Interviewer: How does a small protein grip a strand surface that mixes exposed backbone with charged, polar and aromatic side chains? That is the problem on LigA from an unclassified Kutzneria.

The target sequence is: MSTVIAKQHYEAVLGGRVYRATRTQDPDVVNLRWTGSESPAAGFVQTAPDAYKMSVRLEELESLSLVEWRCEYRGEPFVVNGEDGDSLDVTYVGDSETKARELGMDVRERFVATGEIPRSEAVNLREVKKRYWPKGENV

The starting minibinder, 80 residues long, is: MRRRRRVRIEFYRGSSEDPLIEVEYEEEEEEGEGYPENPSRYLPYRGYRVRVYVDGKPLDEESAERVLRKYREQIRRLLR

In silico complex, binder last:
Amino acid sequence: MSTVIAKQHYEAVLGGRVYRATRTQDPDVVNLRWTGSESPAAGFVQTAPDAYKMSVRLEELESLSLVEWRCEYRGEPFVVNGEDGDSLDVTYVGDSETKARELGMDVRERFVATGEIPRSEAVNLREVKKRYWPKGENV
Amino acid sequence: MRRRRRVRIEFYRGSSEDPLIEVEYEEEEEEGEGYPENPSRYLPYRGYRVRVYVDGKPLDEESAERVLRKYREQIRRLLR
């Protein structure tokens, strides 16, 4: 059985706990999301039977990271956006549009190259966390 | 008019289950606005999959595209 590839998402750490997070129109505010039968902490508001949400400022967080899966295909780097049977849906994150086209990506505009690759040919499939907050490192 | 409504736009990447970005705008109620009969699942927009809601109700594709055009500049600044 293959490892379950988590879809791209933000994770926030607040009070030592990890939450799914969504950015908002205010670049300094995120919405924390929690799934469970009970509220995870003070401040969360129930939004559905098993769902809770709390808006927080970035400065209140210990960290905010973009979590994504990465792999290489034919020597080039990709982000995995999802899976569909024997294929992975991917976005090319290398620096060559020519290479992206050679690998079968649909290059629509301005370095946006997406497509599918065979799951069996994905190498070094791994989860990567890129820190968004606190700032101070360009990743 | 004196009525305000809340527009909410969710931006998803790939097949994600959670939006990466969600924005809300308040606007005045518009007359003659087309209402959804069959809400679209998602629209493609600048590398995202997008859903648009008005007062919690999802809009159809045509109405959602009009909203995205209306807020184009605010969204552009946000998405870079």
């Amino acid at each position: 059985m293959s490892t379950v590839i988590a879809k791209q998402h933000y994770e926030a750490v607040l009070g030592g706990r990890v939450y799914r997070a969504t950015r908002t129109q205010d670049p300094d505010v995120v919405n924390l999301r929690w799934t469970g039968s009970e509220s995870p902490a003070a401040g969360f508001v129930q939004t559905a039977p098993d769902a809770y949400k709390m808006s927080v400022r970035l400065e209140e967080l210990e960290s905010l990271s973009l979590v994504e899966w990465r792999c290489e295909y034919r020597g080039e780097p990709f982000v995995v956006n999802g899976e569909d049977g024997d294929s992975l849906d991917v976005t090319y994150v290398g620096d060559s549009e020519t290479k992206a086209r050679e690998l079968g990506m649909d290059v629509r505009e301005r370095f946006v190259a997406t497509g599918e690759i065979p799951r069996s040919e994905a190498v070094n499939l791994r989860e990567v966390k890129k820190r968004y907050w606190p700032k101070g490192e360009n990743v | 008019m004196r009525r305000r409504r809340r527009v909410r736009i969710e931006f998803y990447r790939g097949s994600s289950e959670d939006p990466l970005i969600e924005v809300e705008y308040e606007e005045e109620e518009e007359e003659g606005e087309g209402y959804p009969e069959n809400p679209s699942r998602y629209l493609p927009y600048r590398g995202y999959r997008v859903r648009v809601y008005v007062d919690g109700k999802p809009l159809d594709e045509e109405s959602a595209e009009r909203v995205l055009r209306k807020y184009r500049e605010q969204i552009r600044r946000l998405l870079r």

Designer: It begins by laying its second strand along the target's, with binder L20 and E22 both hydrogen bonding, backbone to backbone, with target R23. Every structure and outcome here comes from computation, with nothing measured in an assay. I'll label the target's residues; the others are the binder's. Each variant is compared with the parent, the best design so far.

Interviewer: Would R13A, L20K and L78Q together change binding?

Designer: Yes, it is predicted to be far weaker, with no reliable placement of the binder. In the parent, loop residue R13 grazes target Q8, L20 rests against target Q8, H9 and Y10, and helix residue L78 meets target Q25. Replacing both leucines with polar residues may be costly, but the swaps can't be separated.

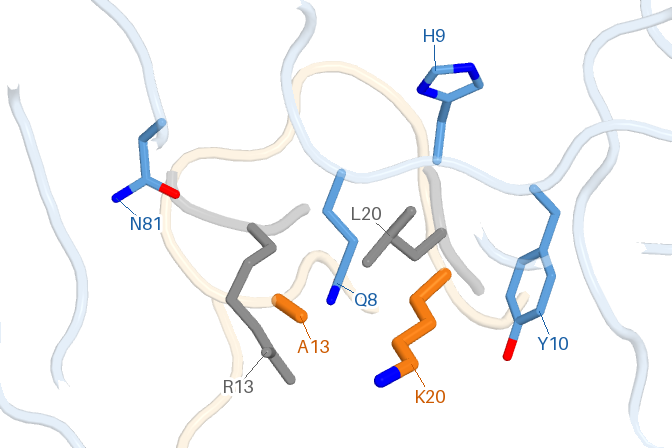
L20K and R13A near target Q8, H9, Y10 and N81, with old side chains gray, new ones orange and target residues blue. In every panel, a dashed line is a polar contact in that particular model; the discussion ignores those that don't recur across predictions.

Interviewer: What consequence do D18E, V23N and L78V have?

Designer: Predicted binding becomes stronger, and this is the new parent. E18 keeps the loop's salt bridge to target R20. N23 touches target Q25 as valine did, but its amide adds a hydrogen bond to that residue's backbone. V78 also keeps touching target Q25, and gains contact with target T24 and a backbone hydrogen bond to target R23. The credit belongs to the set.

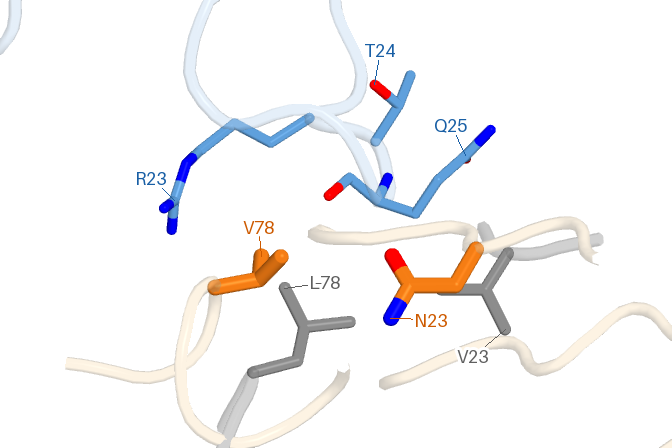
L78V and V23N beside target R23, T24 and Q25.

Interviewer: Does E22P weaken or strengthen the association?

Designer: It weakens it greatly in the prediction, leaving no dependable complex. E22 pairs with the backbone of target R23, touches target T22, hydrogen bonds to target N31 and forms a salt bridge with target R33. Proline lacks both the carboxylate and the backbone NH, so it probably undermines charge pairing and strand pairing together.

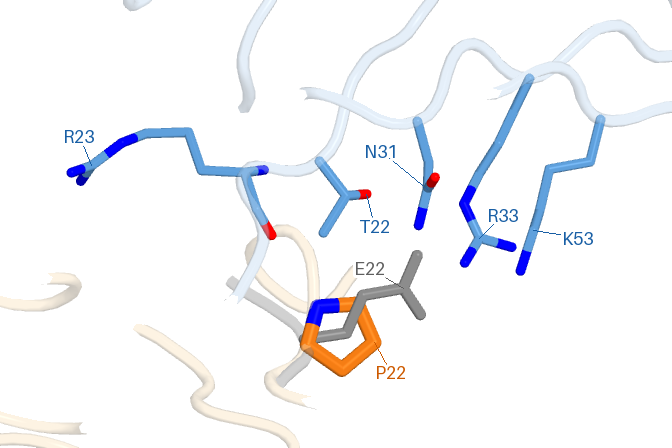
E22P laid onto the parent's pose, near target R23, N31 and R33.

Interviewer: Would E17L, E22L and E24D bind any differently?

Designer: Yes, far more weakly by prediction, and again the binder's position is uncertain. In the parent, E17 only brushes target K7, and E24 bonds through its backbone to target Q25. I suspect the lost carboxylate at 22, though this combination can't establish that.

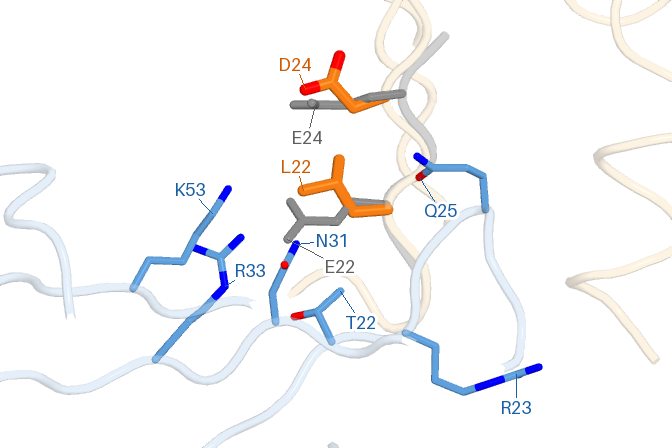
E22L and E24D laid onto the parent's pose, near target R23, Q25 and R33.

Interviewer: What follows from E18I, N23L and R46Y?

Designer: Computed binding becomes weaker, and the binder shifts. I18 lies against target R20 and R33 without the salt bridge. L23 still touches target Q25 but loses the hydrogen bond. Y46 contacts target V112, where the loop's arginine skimmed target E109. The new nonpolar contacts apparently fail to repay the polar ones lost.

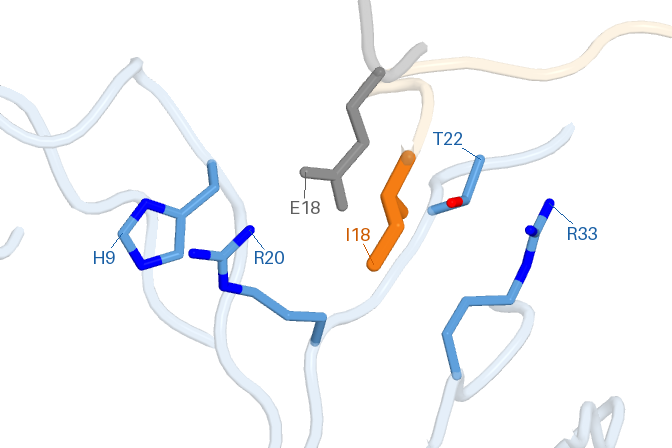
E18I beside target R20 and R33.

Interviewer: Does E22L alone strengthen or weaken the association?

Designer: It weakens it sharply in the model. Leucine preserves the backbone pairing with target R23 but loses the contacts with target T22, N31 and R33. Even new salt bridges, from E17 to target K7 and E18 to target R33, don't compensate. That suggests the glutamate side chain matters in its own right.

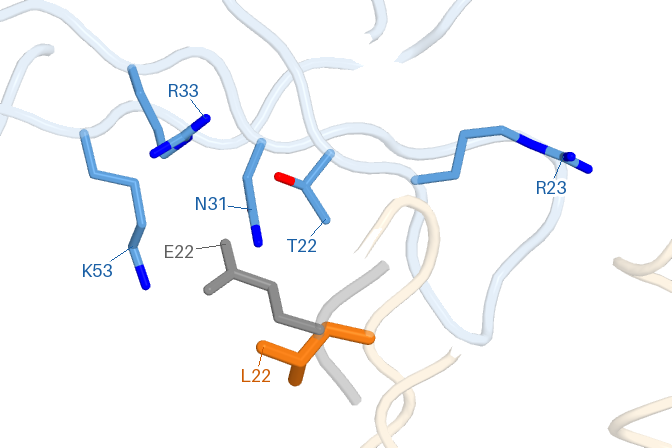
E22L near target T22, N31 and R33.

Interviewer: Would N23I make a difference?

Designer: Yes, predicted binding is far weaker. Isoleucine still leans on target Q25, but has no polar group to bond with its backbone. Valine and leucine lack that bond too, so I infer that asparagine's amide is valuable here.

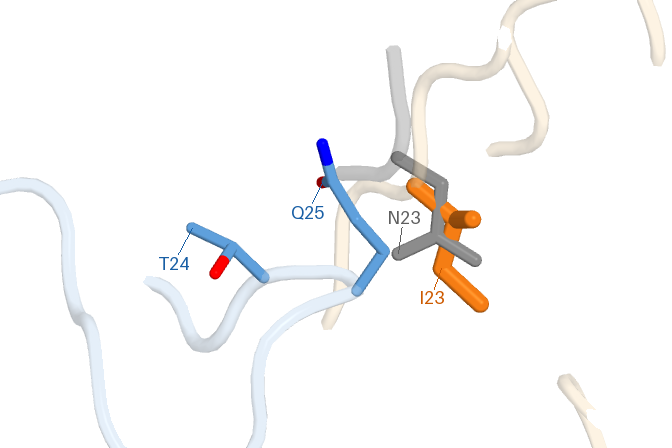
N23I beside target T24 and Q25.

Interviewer: What does E17Q do to binding?

Designer: Essentially nothing, according to the prediction, so the parent stays. E17 sits in a loop, just within reach of target K7, and glutamine makes no lasting target contact. This peripheral charge seems dispensable.

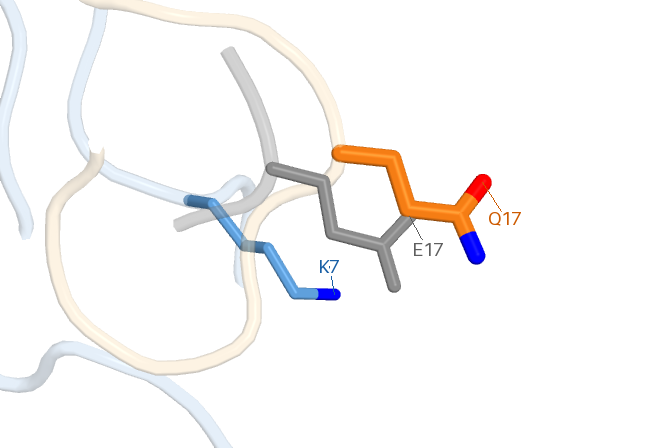
E17Q near target K7.

Interviewer: Does I21Q weaken or strengthen the association?

Designer: It strengthens the modelled association, and the variant becomes the parent. Glutamine keeps isoleucine's contact with target R23 and adds a hydrogen bond to the backbone of target T24. Elsewhere, E18, P19 and V78 settle against target R20, T22 and P27, respectively. As at 23, an amide appears useful for reaching exposed backbone.

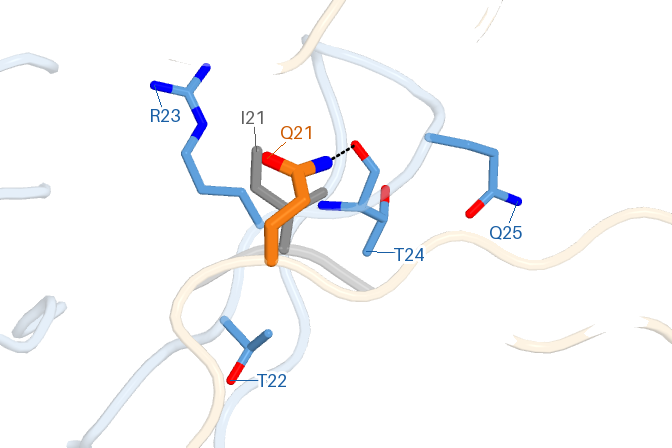
I21Q beside target R23 and T24.

Interviewer: Would L20A bind differently from this parent?

Designer: Yes, much more weakly in the prediction. The backbone pairing with target R23 survives, but alanine's methyl group no longer reaches target Q8, H9 and Y10. Leucine's nonpolar bulk against that partly aromatic patch probably provides a hold that strand pairing can't replace.

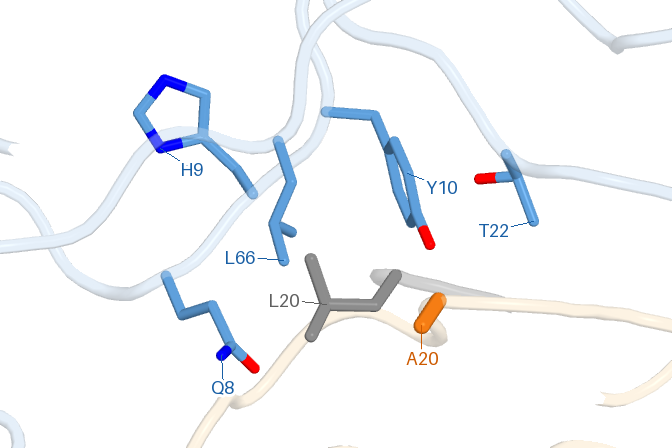
L20A near target Q8, H9 and Y10.

Interviewer: What is the consequence of V78Y?

Designer: Binding is expected to become weaker. Valine touches target Q25 and P27, while tyrosine keeps only the proline contact. G47 also loses its backbone bond to target E109, and R80 its packing against target Y132. The large ring may fit this spot less well.

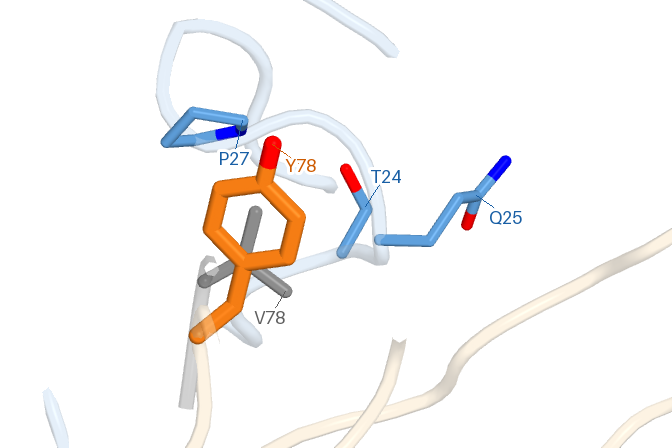
V78Y near target Q25 and P27.

Interviewer: Does R80G strengthen or weaken the association?

Designer: Neither, as predicted, and the parent is retained. The terminal arginine lies against target Y132 and hydrogen bonds to it, whereas glycine has no stable contact. The bond from G47 to target E109 goes as well, so these outlying interactions seem to contribute little.

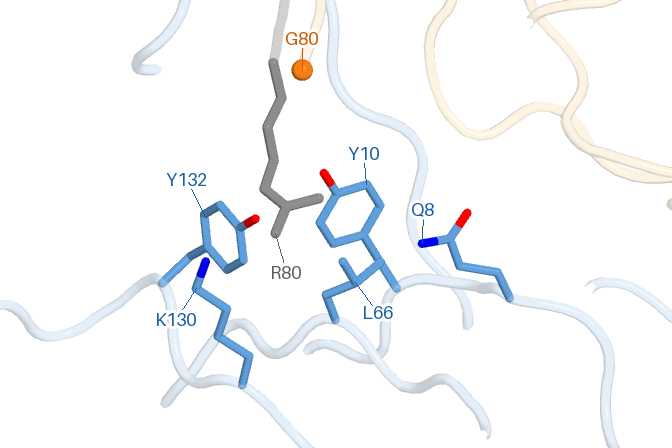
R80G near target K130 and Y132.

Interviewer: Would R46A alter binding?

Designer: No, the prediction is about the same, and the swap isn't kept. In this parent R46 bonds to target E109 through its backbone; alanine merely grazes target E109 and V112. Despite the opposite charges, the arginine has no salt bridge there to lose.

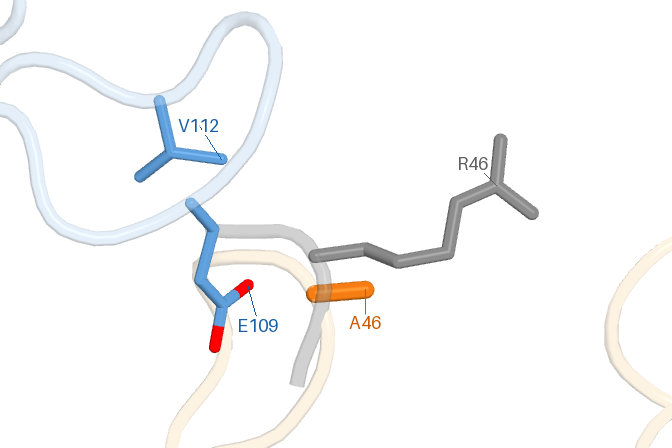
R46A near target E109 and V112.

Interviewer: What happens with Q21E, E22T and R46Y?

Designer: Predicted binding becomes far weaker, with no trustworthy arrangement of the complex. Glutamate at 21 lacks the amide that bonds to target T24. Threonine removes the charge at 22, which in this parent pairs with target K53 as well as R33. Either could matter, and I can't separate them from the change at 46, near target E109.

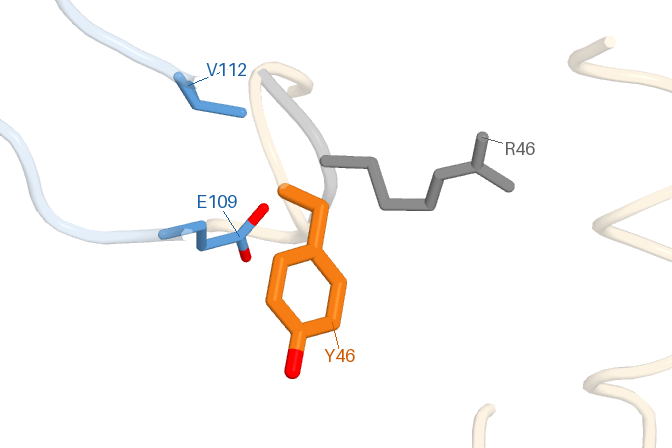
R46Y laid onto the parent's pose, near target E109 and V112.

Interviewer: Do S15V, E24R and P44D weaken or strengthen the association?

Designer: They weaken it in the model. In the loop, V15 touches target K7 but loses serine's backbone bond to it. D44, on the third strand, gives up proline's faint contact with target E109. R24 keeps the backbone bond to target Q25 but brings positive charge close to target K53. Repulsion is plausible, though not isolated.

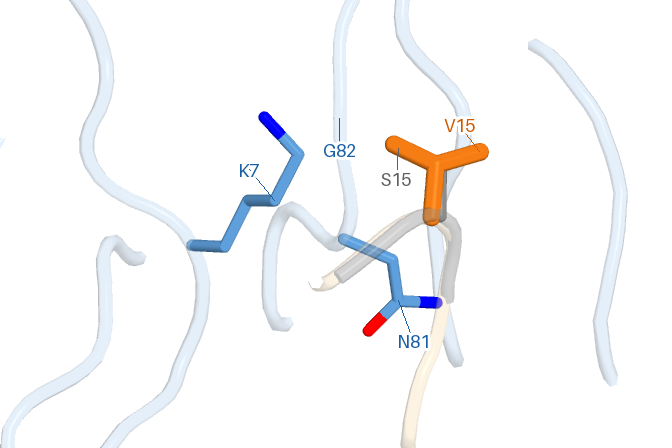
S15V near target K7 and N81.

Interviewer: Would E18L, P19L and Q21D change binding?

Designer: Yes, it is predicted to be much weaker, and no convincing complex emerges. Leucine at 18 can't form the salt bridge to target R20. Replacing P19, which touches target T22 and bonds to it through the backbone, may loosen the loop. Aspartate at 21 lacks the amide that reaches target T24. Their individual shares are unknown.

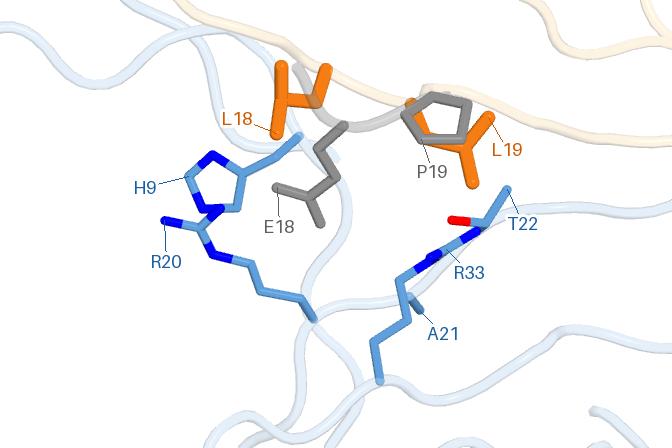
E18L and P19L laid onto the parent's pose, near target R20, T22 and R33.

Interviewer: What consequence do N23H, Y25W and R80M have?

Designer: Computed binding becomes weaker. H23 touches target T24 and Q25 without asparagine's hydrogen bond, and Q21 loses its bond to target T24. W25 meets target Q25 much as tyrosine did, while M80 lets go of target Y132. Since glycine at 80 is tolerated, I suspect the strand swaps.

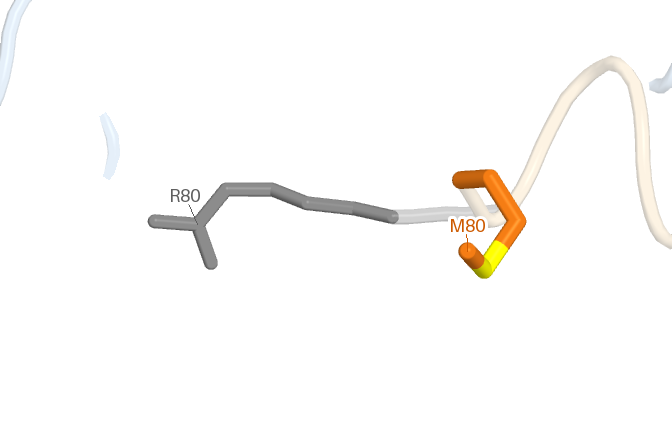
R80M with the parent laid onto the new pose, and no target residue close enough to draw.

Interviewer: Does L20Y strengthen or weaken the association?

Designer: It weakens the predicted association greatly. Tyrosine touches target Y10 and hydrogen bonds to it, but the contacts with target Q8 and H9 disappear, along with this position's backbone pairing to target R23. Taken with alanine, this suggests that the patch needs leucine's particular size and shape.

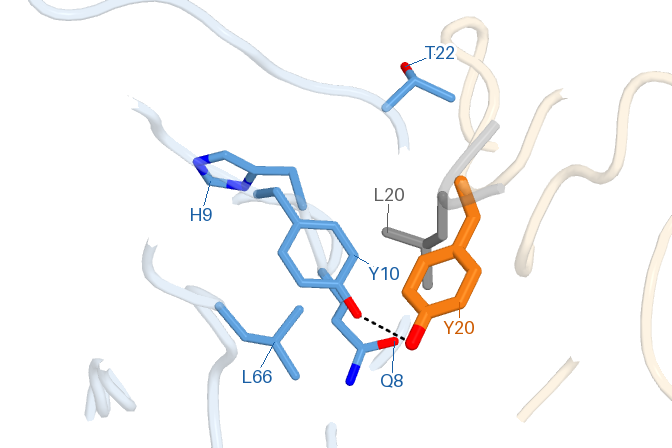
L20Y near target Q8, H9 and Y10.

Interviewer: Would Q21V bind any differently?

Designer: Yes, more weakly in the prediction. Valine still touches target R23 but can't bond to the backbone of target T24, and V78 loses contact with target P27. Isoleucine also falls short of glutamine, which supports a role for the amide.

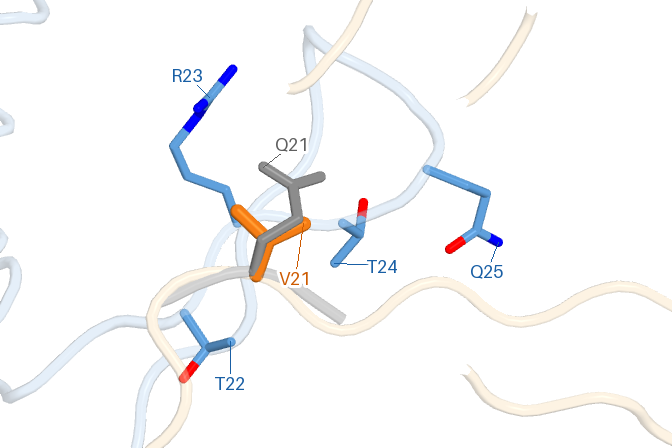
Q21V beside target R23 and T24.

Interviewer: Which design comes out best overall?

Designer: The one carrying D18E, I21Q, V23N and L78V. It is predicted to bind far better than the start, with a confidently modelled interface.

Its sequence is: MRRRRRVRIEFYRGSSEEPLQENEYEEEEEEGEGYPENPSRYLPYRGYRVRVYVDGKPLDEESAERVLRKYREQIRRVLR

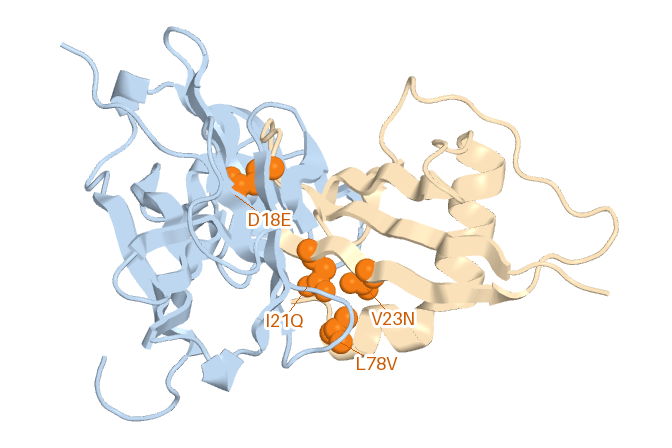
The final complex, with the target pale blue, the binder pale orange and side chains that differ from the start as orange spheres.

Interviewer: So what does this target want from a binder?

Designer: The predictions favor a strand paired with the backbone of target R23, with binder positions 20 to 23 carrying the interface. They favor leucine at 20 against target Q8, H9 and Y10, and glutamate at 22 facing target N31, R33 and K53. Amides suit the other positions: glutamine at 21 and asparagine at 23, bonding to the backbone of target T24 and Q25. Valine does better than tyrosine at 78. An acid at 18, opposite target R20, looks sensible, though it is never changed alone. Positions 17, 46 and 80 tolerate the single swaps tried.

The predictions argue against shrinking or enlarging L20, putting proline or leucine at 22, and trading either amide for a hydrocarbon side chain. More tentatively, avoid positive charge at 24, close to target K53.